Side-chain replacements in a minibinder against Streptomyces EspC

The binder covers a surface of the excreted virulence factor EspC (Type VII ESX diderm) from Streptomyces where several helical segments and a loop lie beside a short strand. The surface combines hydrophobic and polar side chains with backbone groups available for hydrogen bonding. All structures and binding effects described here are computational predictions, not measurements.

Target sequence, possibly one domain of the protein: MPQPDNPAHTDSQTVAQRIEALYGQPLAELEALADVPESTLLAALTGNHSALAFAERNIAFQLERLRELTSPEREIGRFDAGHILDCARRIAESVATRDAYAKSTGAVLGGLRRTTAPDTQPPAPPVSAAPTAATSRTR

Starting binder, 73 residues: SEDEEEELIARYLEIVFGAKVERRRAPKTGDPYFALSTADGEFEIPKEAAKDLMEMDKKEFEEALAEAEAAEQ

Computed backbone of the complex, before any changes:
């Protein structure tokens, strides 16, 4: 049963679930496959998921710092005020990053459809070998 | 003009997704779509969705850059 307050309903979890559904494999296995140069789409999707998840973790981290810096028992000096401003700035940057990656990755995943059913073991990627067909592309 | 637009979108998809892209038409409706061949699978995307991605990608990049510059002040 999903919980309403569960951070796992975050944009990064939604993106992870969509990537797994598109490829028919767990994300951790897909990240290993994305390390080869031929896997540009997969690398973009898993990289965007990673950036999205990092932004989410940083927001949570900076919010906790901000709660501590603004504790009612704390006296606010000049250095404390500077740290508060820095936390707010970093939160704003991470929110912008989160929203940008969630929007762009969601649009990609929402537009793509696999032409065959997802496969739990695609025939192309053995453990050590990269698929050769995509290596002739311009990138 | 539609031909030129579709070639531009196909080129965008080739670069961004690292895919071999073919322009196709749906057999019954004639609606344009793109077939993508990648190392990790074959995919399809309707022209309208691909166009939206291309336009949003440019906008999101410009917005992300502007916010980064403002945050550095």
């Amino acid at each position: 049963m999903p919980q309403p307050d569960n951070p796992a309903h975050t944009d990064s979890q939604t993106v992870a679930q969509r990537i797994e559904a598109l490829y028919g494999q767990p994300l951790a296995e897909l990240e290993a496959l994305a390390d080869v140069p031929e896997s540009t789409l997969l690398a973009a999707l898993t990289g965007n998921h990673s950036a999205l998840a990092f932004a989410e973790r940083n927001i949570a981290f900076q919010l906790e710092r901000l709660r501590e810096l603004t504790s009612p028992e704390r006296e606010i000096g000049r250095f404390d005020a500077g740290h508060i401003l820095d936390c707010a700035r970093r939160i704003a940057e991470s929110v912008a990053t989160r929203d940008a990656y969630a929007k762009s990755t969601g649009a990609v995943l929402g537009g793509l459809r696999r032409t065959t059913a997802p496969d739990t073991q695609p025939p192309a990627p053995p453990v050590s070998a990269a698929p050769t067909a995509a290596t002739s592309r311009t990138r | 003009s539609e031909d030129e637009e579709e070639e531009l979108i196909a080129r965008y998809l080739e670069i961004v997704f690292g895919a071999k892209v073919e322009r196709r038409r749906a057999p019954k409706t004639g609606d344009p779509y793109f077939a993508l061949s990648t190392a990790d699978g074959e995919f399809e995307i309707p022209k309208e969705a691909a166009k939206d991605l291309m336009e949003m990608d440019k906008k999101e990049f410009e917005e992300a850059l502007a916010e980064a510059e403002a945050a550095e002040q």

In the starting model, the binder's third strand pairs with the target, E42 and E44 making backbone hydrogen bonds to target T115 and R113. F43 and I45 of that strand also meet the target, as do F17 in the first helix, A39 and D40 in a loop, and L53 and M56 in the second helix. Each variant makes one replacement in the binder and is compared with the parent sequence, meaning the best design up to that point.

E42K, in the third strand, scores below the parent sequence. The glutamate's hydrogen bonds to target T115 involve the backbone, which a lysine could in principle supply too, yet the variant has no reliable placement on the target. The contacts do not explain the cost of reversing this charge, and E42 stays.

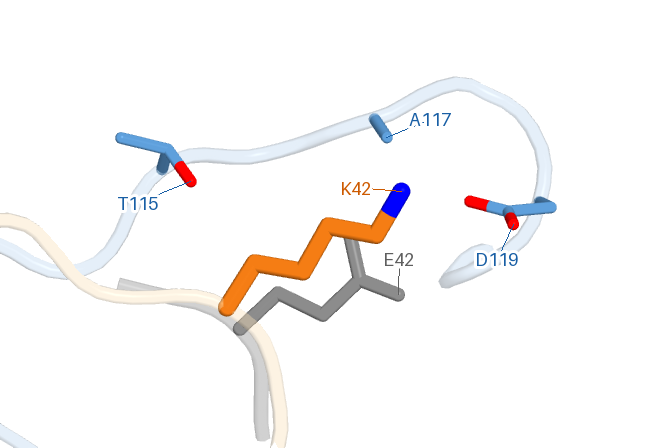
E42K beside target T115, A117 and D119, with the old side chain in gray, the new one in orange and target residues in blue. These views use one predicted model apiece and draw its polar contacts as dashes; the discussion ignores those that don't recur across predictions.

For A19T, in the loop after the first helix, the predicted effect is negative. A19 has no consistent contact with the target, and the threonine variant's position is uncertain. A side chain that branches next to the backbone may suit this loop less well, although no contact shows this.

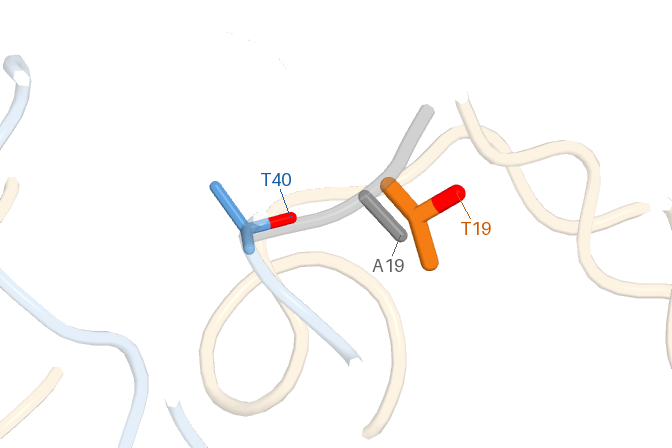
A19T near target T40.

F17E is computed to be strongly unfavorable. In the parent sequence, this first-helix phenylalanine rests against target L41 and V108 and shares a backbone hydrogen bond with L41. With glutamate, no dependable arrangement of the complex emerges. A likely reason is the cost of drawing a charged group out of water and placing it next to hydrophobic side chains.

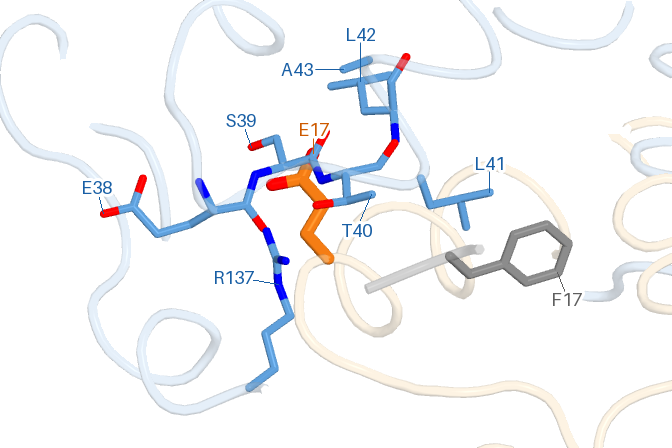
F17E laid onto the parent's pose, with target residues E38 through A43.

M56Y, in the second helix, ranks below the parent sequence in the predictions. Methionine lies along a target helix at K103, S104 and A107, whereas the tyrosine variant cannot be placed with confidence. A rigid ring may follow this surface less easily than a flexible chain does.

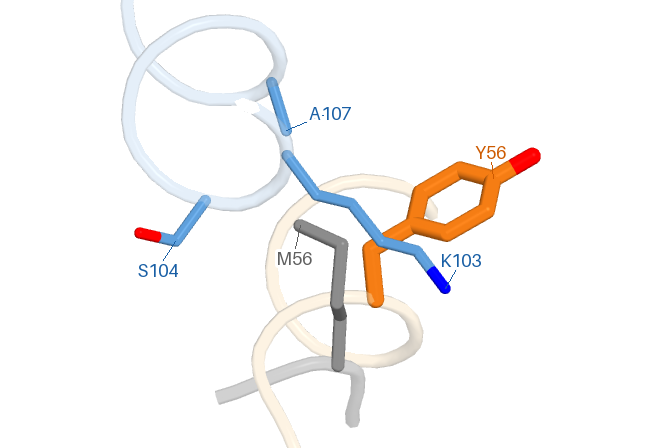
M56Y superimposed on the parent's pose, beside target K103, S104 and A107.

With F43Q, the modelled interface deteriorates sharply. F43 reaches from the third strand to target L22, Y23, L41, R113 and R114, linking the helical part of the site to the target's strand. Glutamine leaves the binding mode unresolved, plausibly because its polar amide cannot stand in for a broad hydrophobic ring.

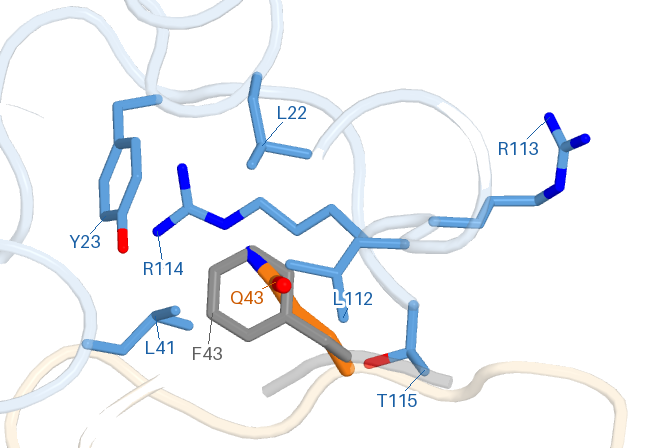
F43Q laid onto the parent's pose, among target L22, Y23, L41 and L112 through T115.

A39K has a negative predicted effect. The small loop alanine touches target E38, so a lysine might be expected to form a salt bridge there. The variant, however, gives no trustworthy complex in which to see one. A nearby opposite charge is not enough to make this replacement favorable.

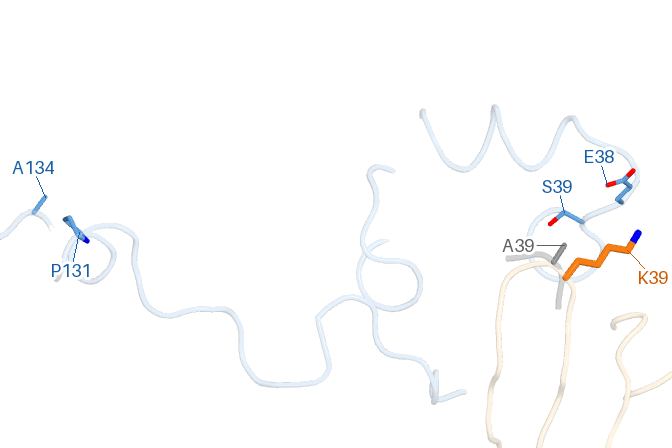
A39K with target E38, S39, P131 and A134.

F43M scores far below the parent sequence. Methionine keeps the position hydrophobic, but the ring's contacts with target L22, Y23 and L41 give way to an uncertain placement. This suggests that the site depends on the size and flat shape of phenylalanine as well as its nonpolar character.

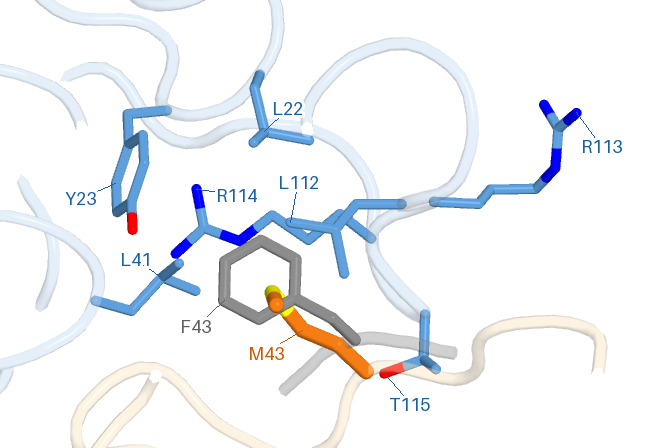
F43M overlaid on the parent's pose, with target L22, Y23, L41 and L112 through T115.

The predicted effect of F43E is strongly negative. A carboxylate replaces the ring that sits against target L22, Y23 and L41, and the binder has no well-defined position. Lost packing and the cost of burying a charge probably both contribute. The starting design remains the parent sequence.

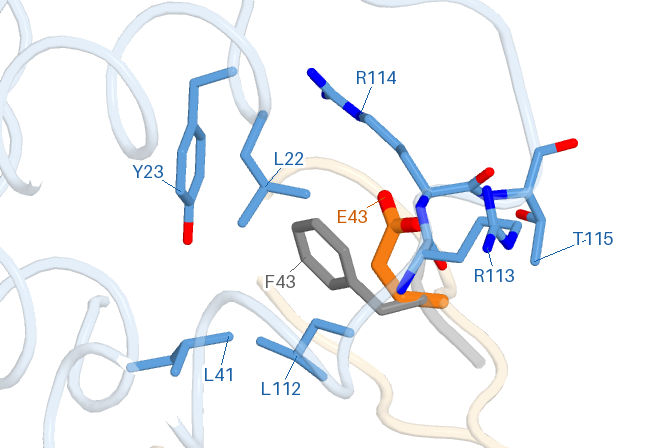
F43E in the parent's pose, with target L22, Y23, L41 and L112 through T115 around it.

With P46K, in the third strand, the modelled interface improves. Proline only grazes target G111, while lysine lies against it and makes a backbone-to-backbone hydrogen bond with it. Proline has no amide hydrogen and restricts backbone geometry, so the gain may come from extending the strand pairing more than from adding a charge.

The binder also shifts on the target. Its F17 gains contact with target T40 and A44 and leaves V108, and its E44 now rests against target R113. Contacts between binder D40 and target L42, and between binder I45 and target G111, are lost. P46K is carried forward, so the next comparisons start from this new pose.

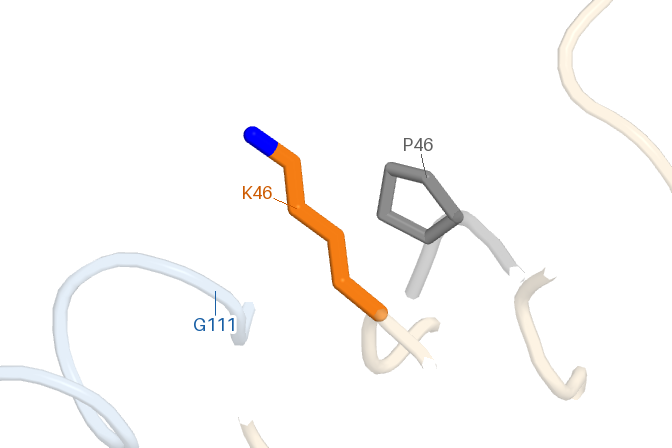
P46K next to target G111.

F17A scores above the new parent sequence. In the shifted pose, phenylalanine touches target T40, L41 and A44. Alanine keeps only L41 of these but adds a backbone hydrogen bond to it, while binder D40 loses a hydrogen bond to the backbone of target L42. The smaller side chain may let the two backbones approach more closely, without the charge that glutamate brings to this position. F17A joins the parent sequence.

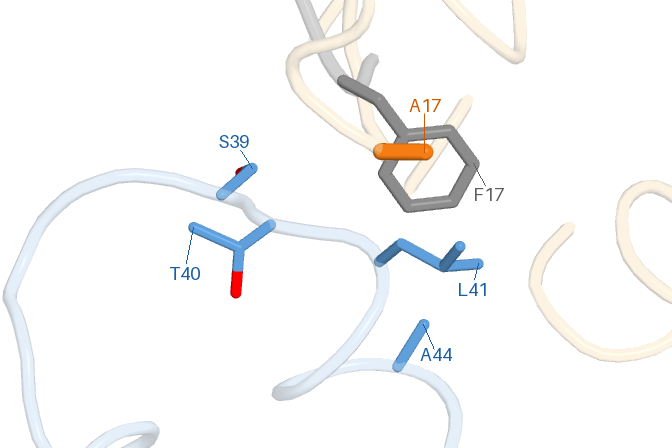
F17A with target S39, T40, L41 and A44.

M56E is computed to be highly unfavorable. Binder M56 now lies against target N48, Y101, S104 and T105, whereas glutamate makes only faint contact with Y101 and S104. A new contact between binder D40 and target L42 does not compensate. The charged group presumably favors water over the patch that methionine covers.

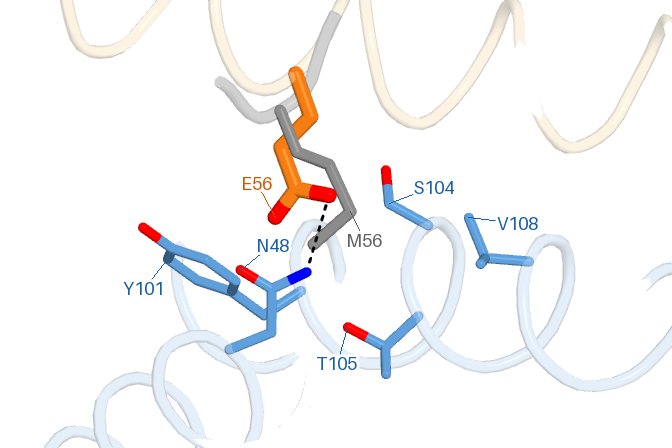
M56E facing target N48, Y101, S104, T105 and V108.

F43Y has a large negative predicted effect. Tyrosine adds a hydrogen bond to target Y23 and still touches Y23, L41, L112 and R114, but loses phenylalanine's contacts with L22 and R113. Binder D40 also changes partners, giving up target Y23 and a hydrogen bond to R114 for contact with T40 and a hydrogen bond to the L42 backbone. Accommodating the hydroxyl seems to disturb a close fit, at a cost greater than the new bonds repay.

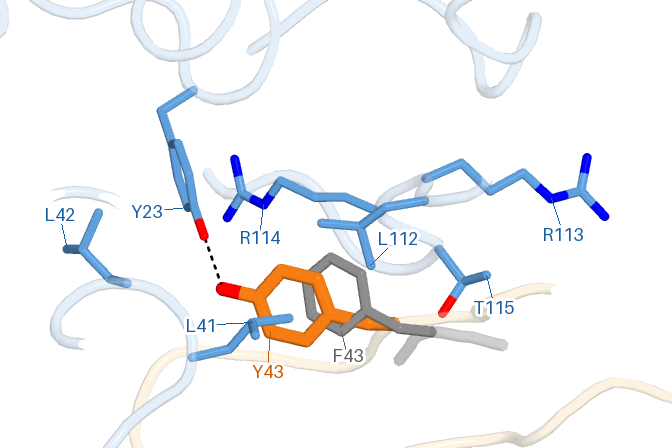
F43Y among target Y23, L41, L42 and L112 through T115.

The modelled interface deteriorates greatly with D40S. The loop aspartate lies against target Y23 and has a hydrogen bond to R114 involving the backbone, and the serine variant cannot be positioned reliably. Serine is shorter and uncharged, so either reach or a negative charge near the target's arginine could be what is missing.

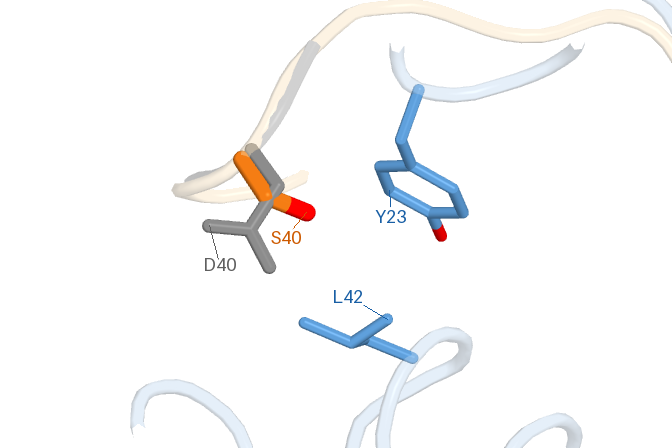
D40S near target Y23 and L42.

V16F, in the first helix, scores far below the parent sequence. Valine makes a backbone-to-backbone hydrogen bond with target T40, and phenylalanine still has a hydrogen bond to T40 involving the backbone. So small a change in contacts does not explain so large a loss, though the bulky ring may be hard to accommodate.

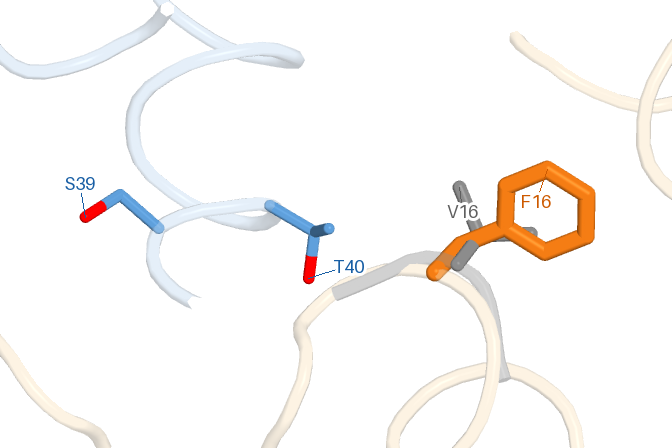
V16F beside target S39 and T40.

For I45M, the predicted effect is strongly negative. Both side chains contact target L112, and the variant even gains a backbone hydrogen bond between binder G18 and target S39, so the contacts leave the result unexplained. One possibility is that isoleucine, whose branching favors extended backbones, holds the third strand in shape better.

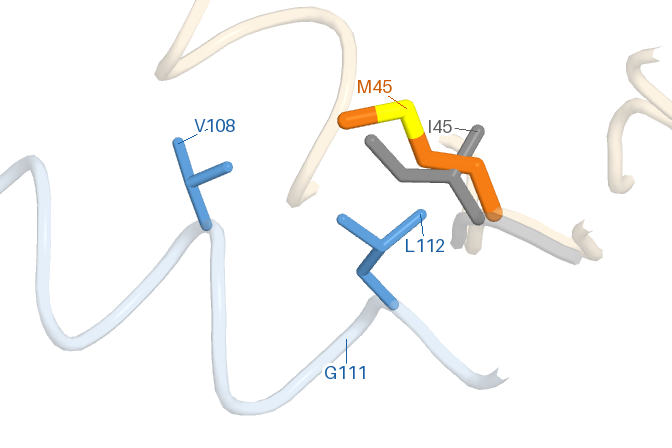
I45M with target V108, G111 and L112.

V16M is computed to be favorable. Valine's backbone hydrogen bond to target T40 disappears, and methionine only brushes S39 and T40. Elsewhere, binder G18 gains a backbone hydrogen bond with target S39, and binder M56 loses contact with target T105. A flexible chain may let this end of the helix settle in a way that valine and phenylalanine do not. The G18 bond also appears with I45M, so it does not by itself ensure a gain. V16M is carried forward.

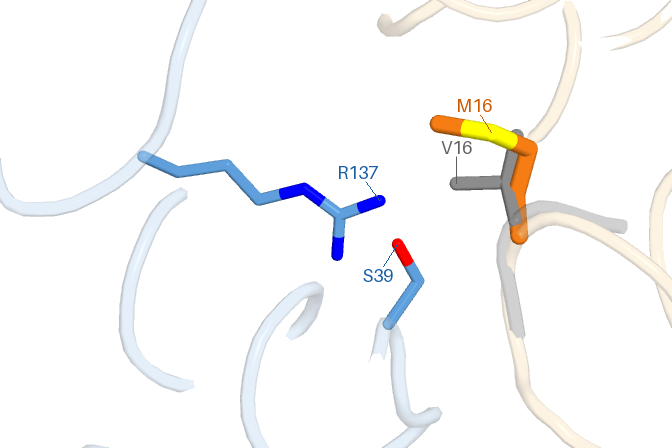
V16M with target S39 and R137.

L53I, in the second helix, scores far below the updated parent sequence. Leucine rests on target V108, but its isomer yields no convincing complex. Since size and hydrophobicity hardly change, shape is the likely cause: isoleucine branches closer to the backbone, which alters its fit and suits a helix less well.

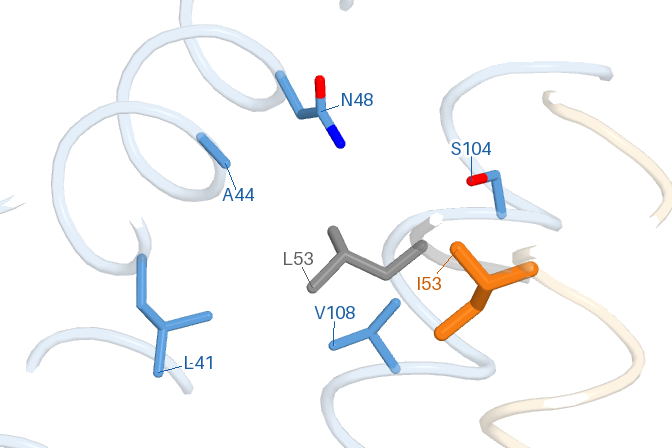
L53I among target L41, A44, N48, S104 and V108.

With M56Q, the modelled interface deteriorates severely. Glutamine keeps methionine's contacts with target Y101 and S104 and adds a hydrogen bond to S104, but no longer touches N48. Taken with the tyrosine and glutamate variants, this suggests that the position needs a side chain that is both flexible and nonpolar.

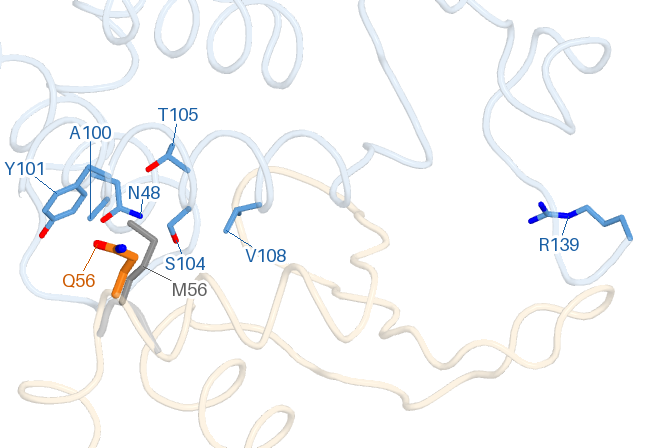
M56Q facing target N48, Y101, S104 and neighboring residues.

L53K is computed to be very unfavorable. In place of leucine's hydrophobic contact with target V108, the lysine variant gives no reliable binding geometry. Its charged tip is probably ill suited to that nonpolar neighbor, and L53 is retained.

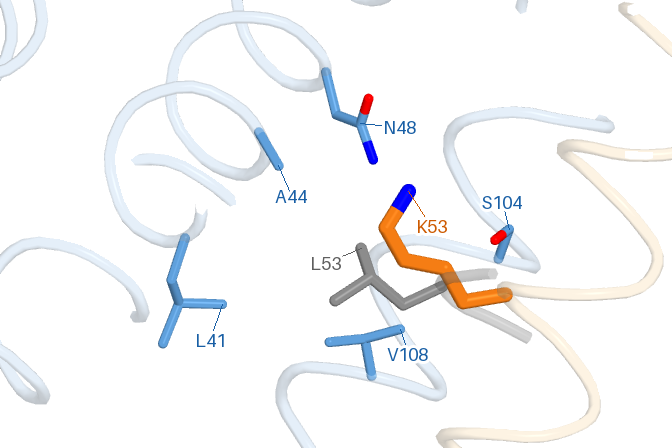
L53K with target L41, A44, N48, S104 and V108.

The best design of the series combines V16M, F17A and P46K. It scores far above the starting design, and its interface is predicted with confidence.

Final binder sequence: SEDEEEELIARYLEIMAGAKVERRRAPKTGDPYFALSTADGEFEIKKEAAKDLMEMDKKEFEEALAEAEAAEQ

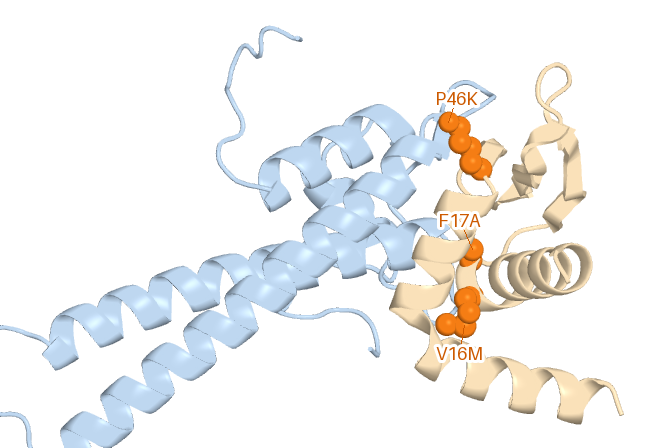
The whole final complex, with the target in pale blue, the binder in pale orange and the side chains that differ from the start as orange spheres.

The predictions favor a binder that pairs a strand with this target, through backbone hydrogen bonds from binder E42, E44 and K46 to target T115, R113 and G111, respectively. Lysine is preferred to proline at position 46, probably for its backbone, and glutamate to lysine at 42, while E44 adds a salt bridge to target R113. At position 43, phenylalanine fits among target L22, Y23, L41 and L112 through R114, and is strongly favored over glutamine, glutamate, methionine and even tyrosine. Isoleucine is preferred to methionine at 45, against target L112. In the preceding binder loop, the models favor keeping A39 and especially D40.

The binder's helices carry the rest of the modelled interface. In the first, the predictions favor a flexible methionine at 16 and a small alanine at 17, with the backbones of A17 and the adjacent G18 bonded to target L41 and S39. A ring at 16 and an acid at 17 are strongly disfavored. In the second, A49 and L53 cover target V108, and M56 lies against target N48, Y101 and S104. Here the predictions argue against isoleucine or lysine at 53 and against the aromatic, acidic and polar replacements tried at 56. At both 43 and 56, they favor keeping a well-fitted nonpolar side chain over exchanging it for one that adds a hydrogen bond.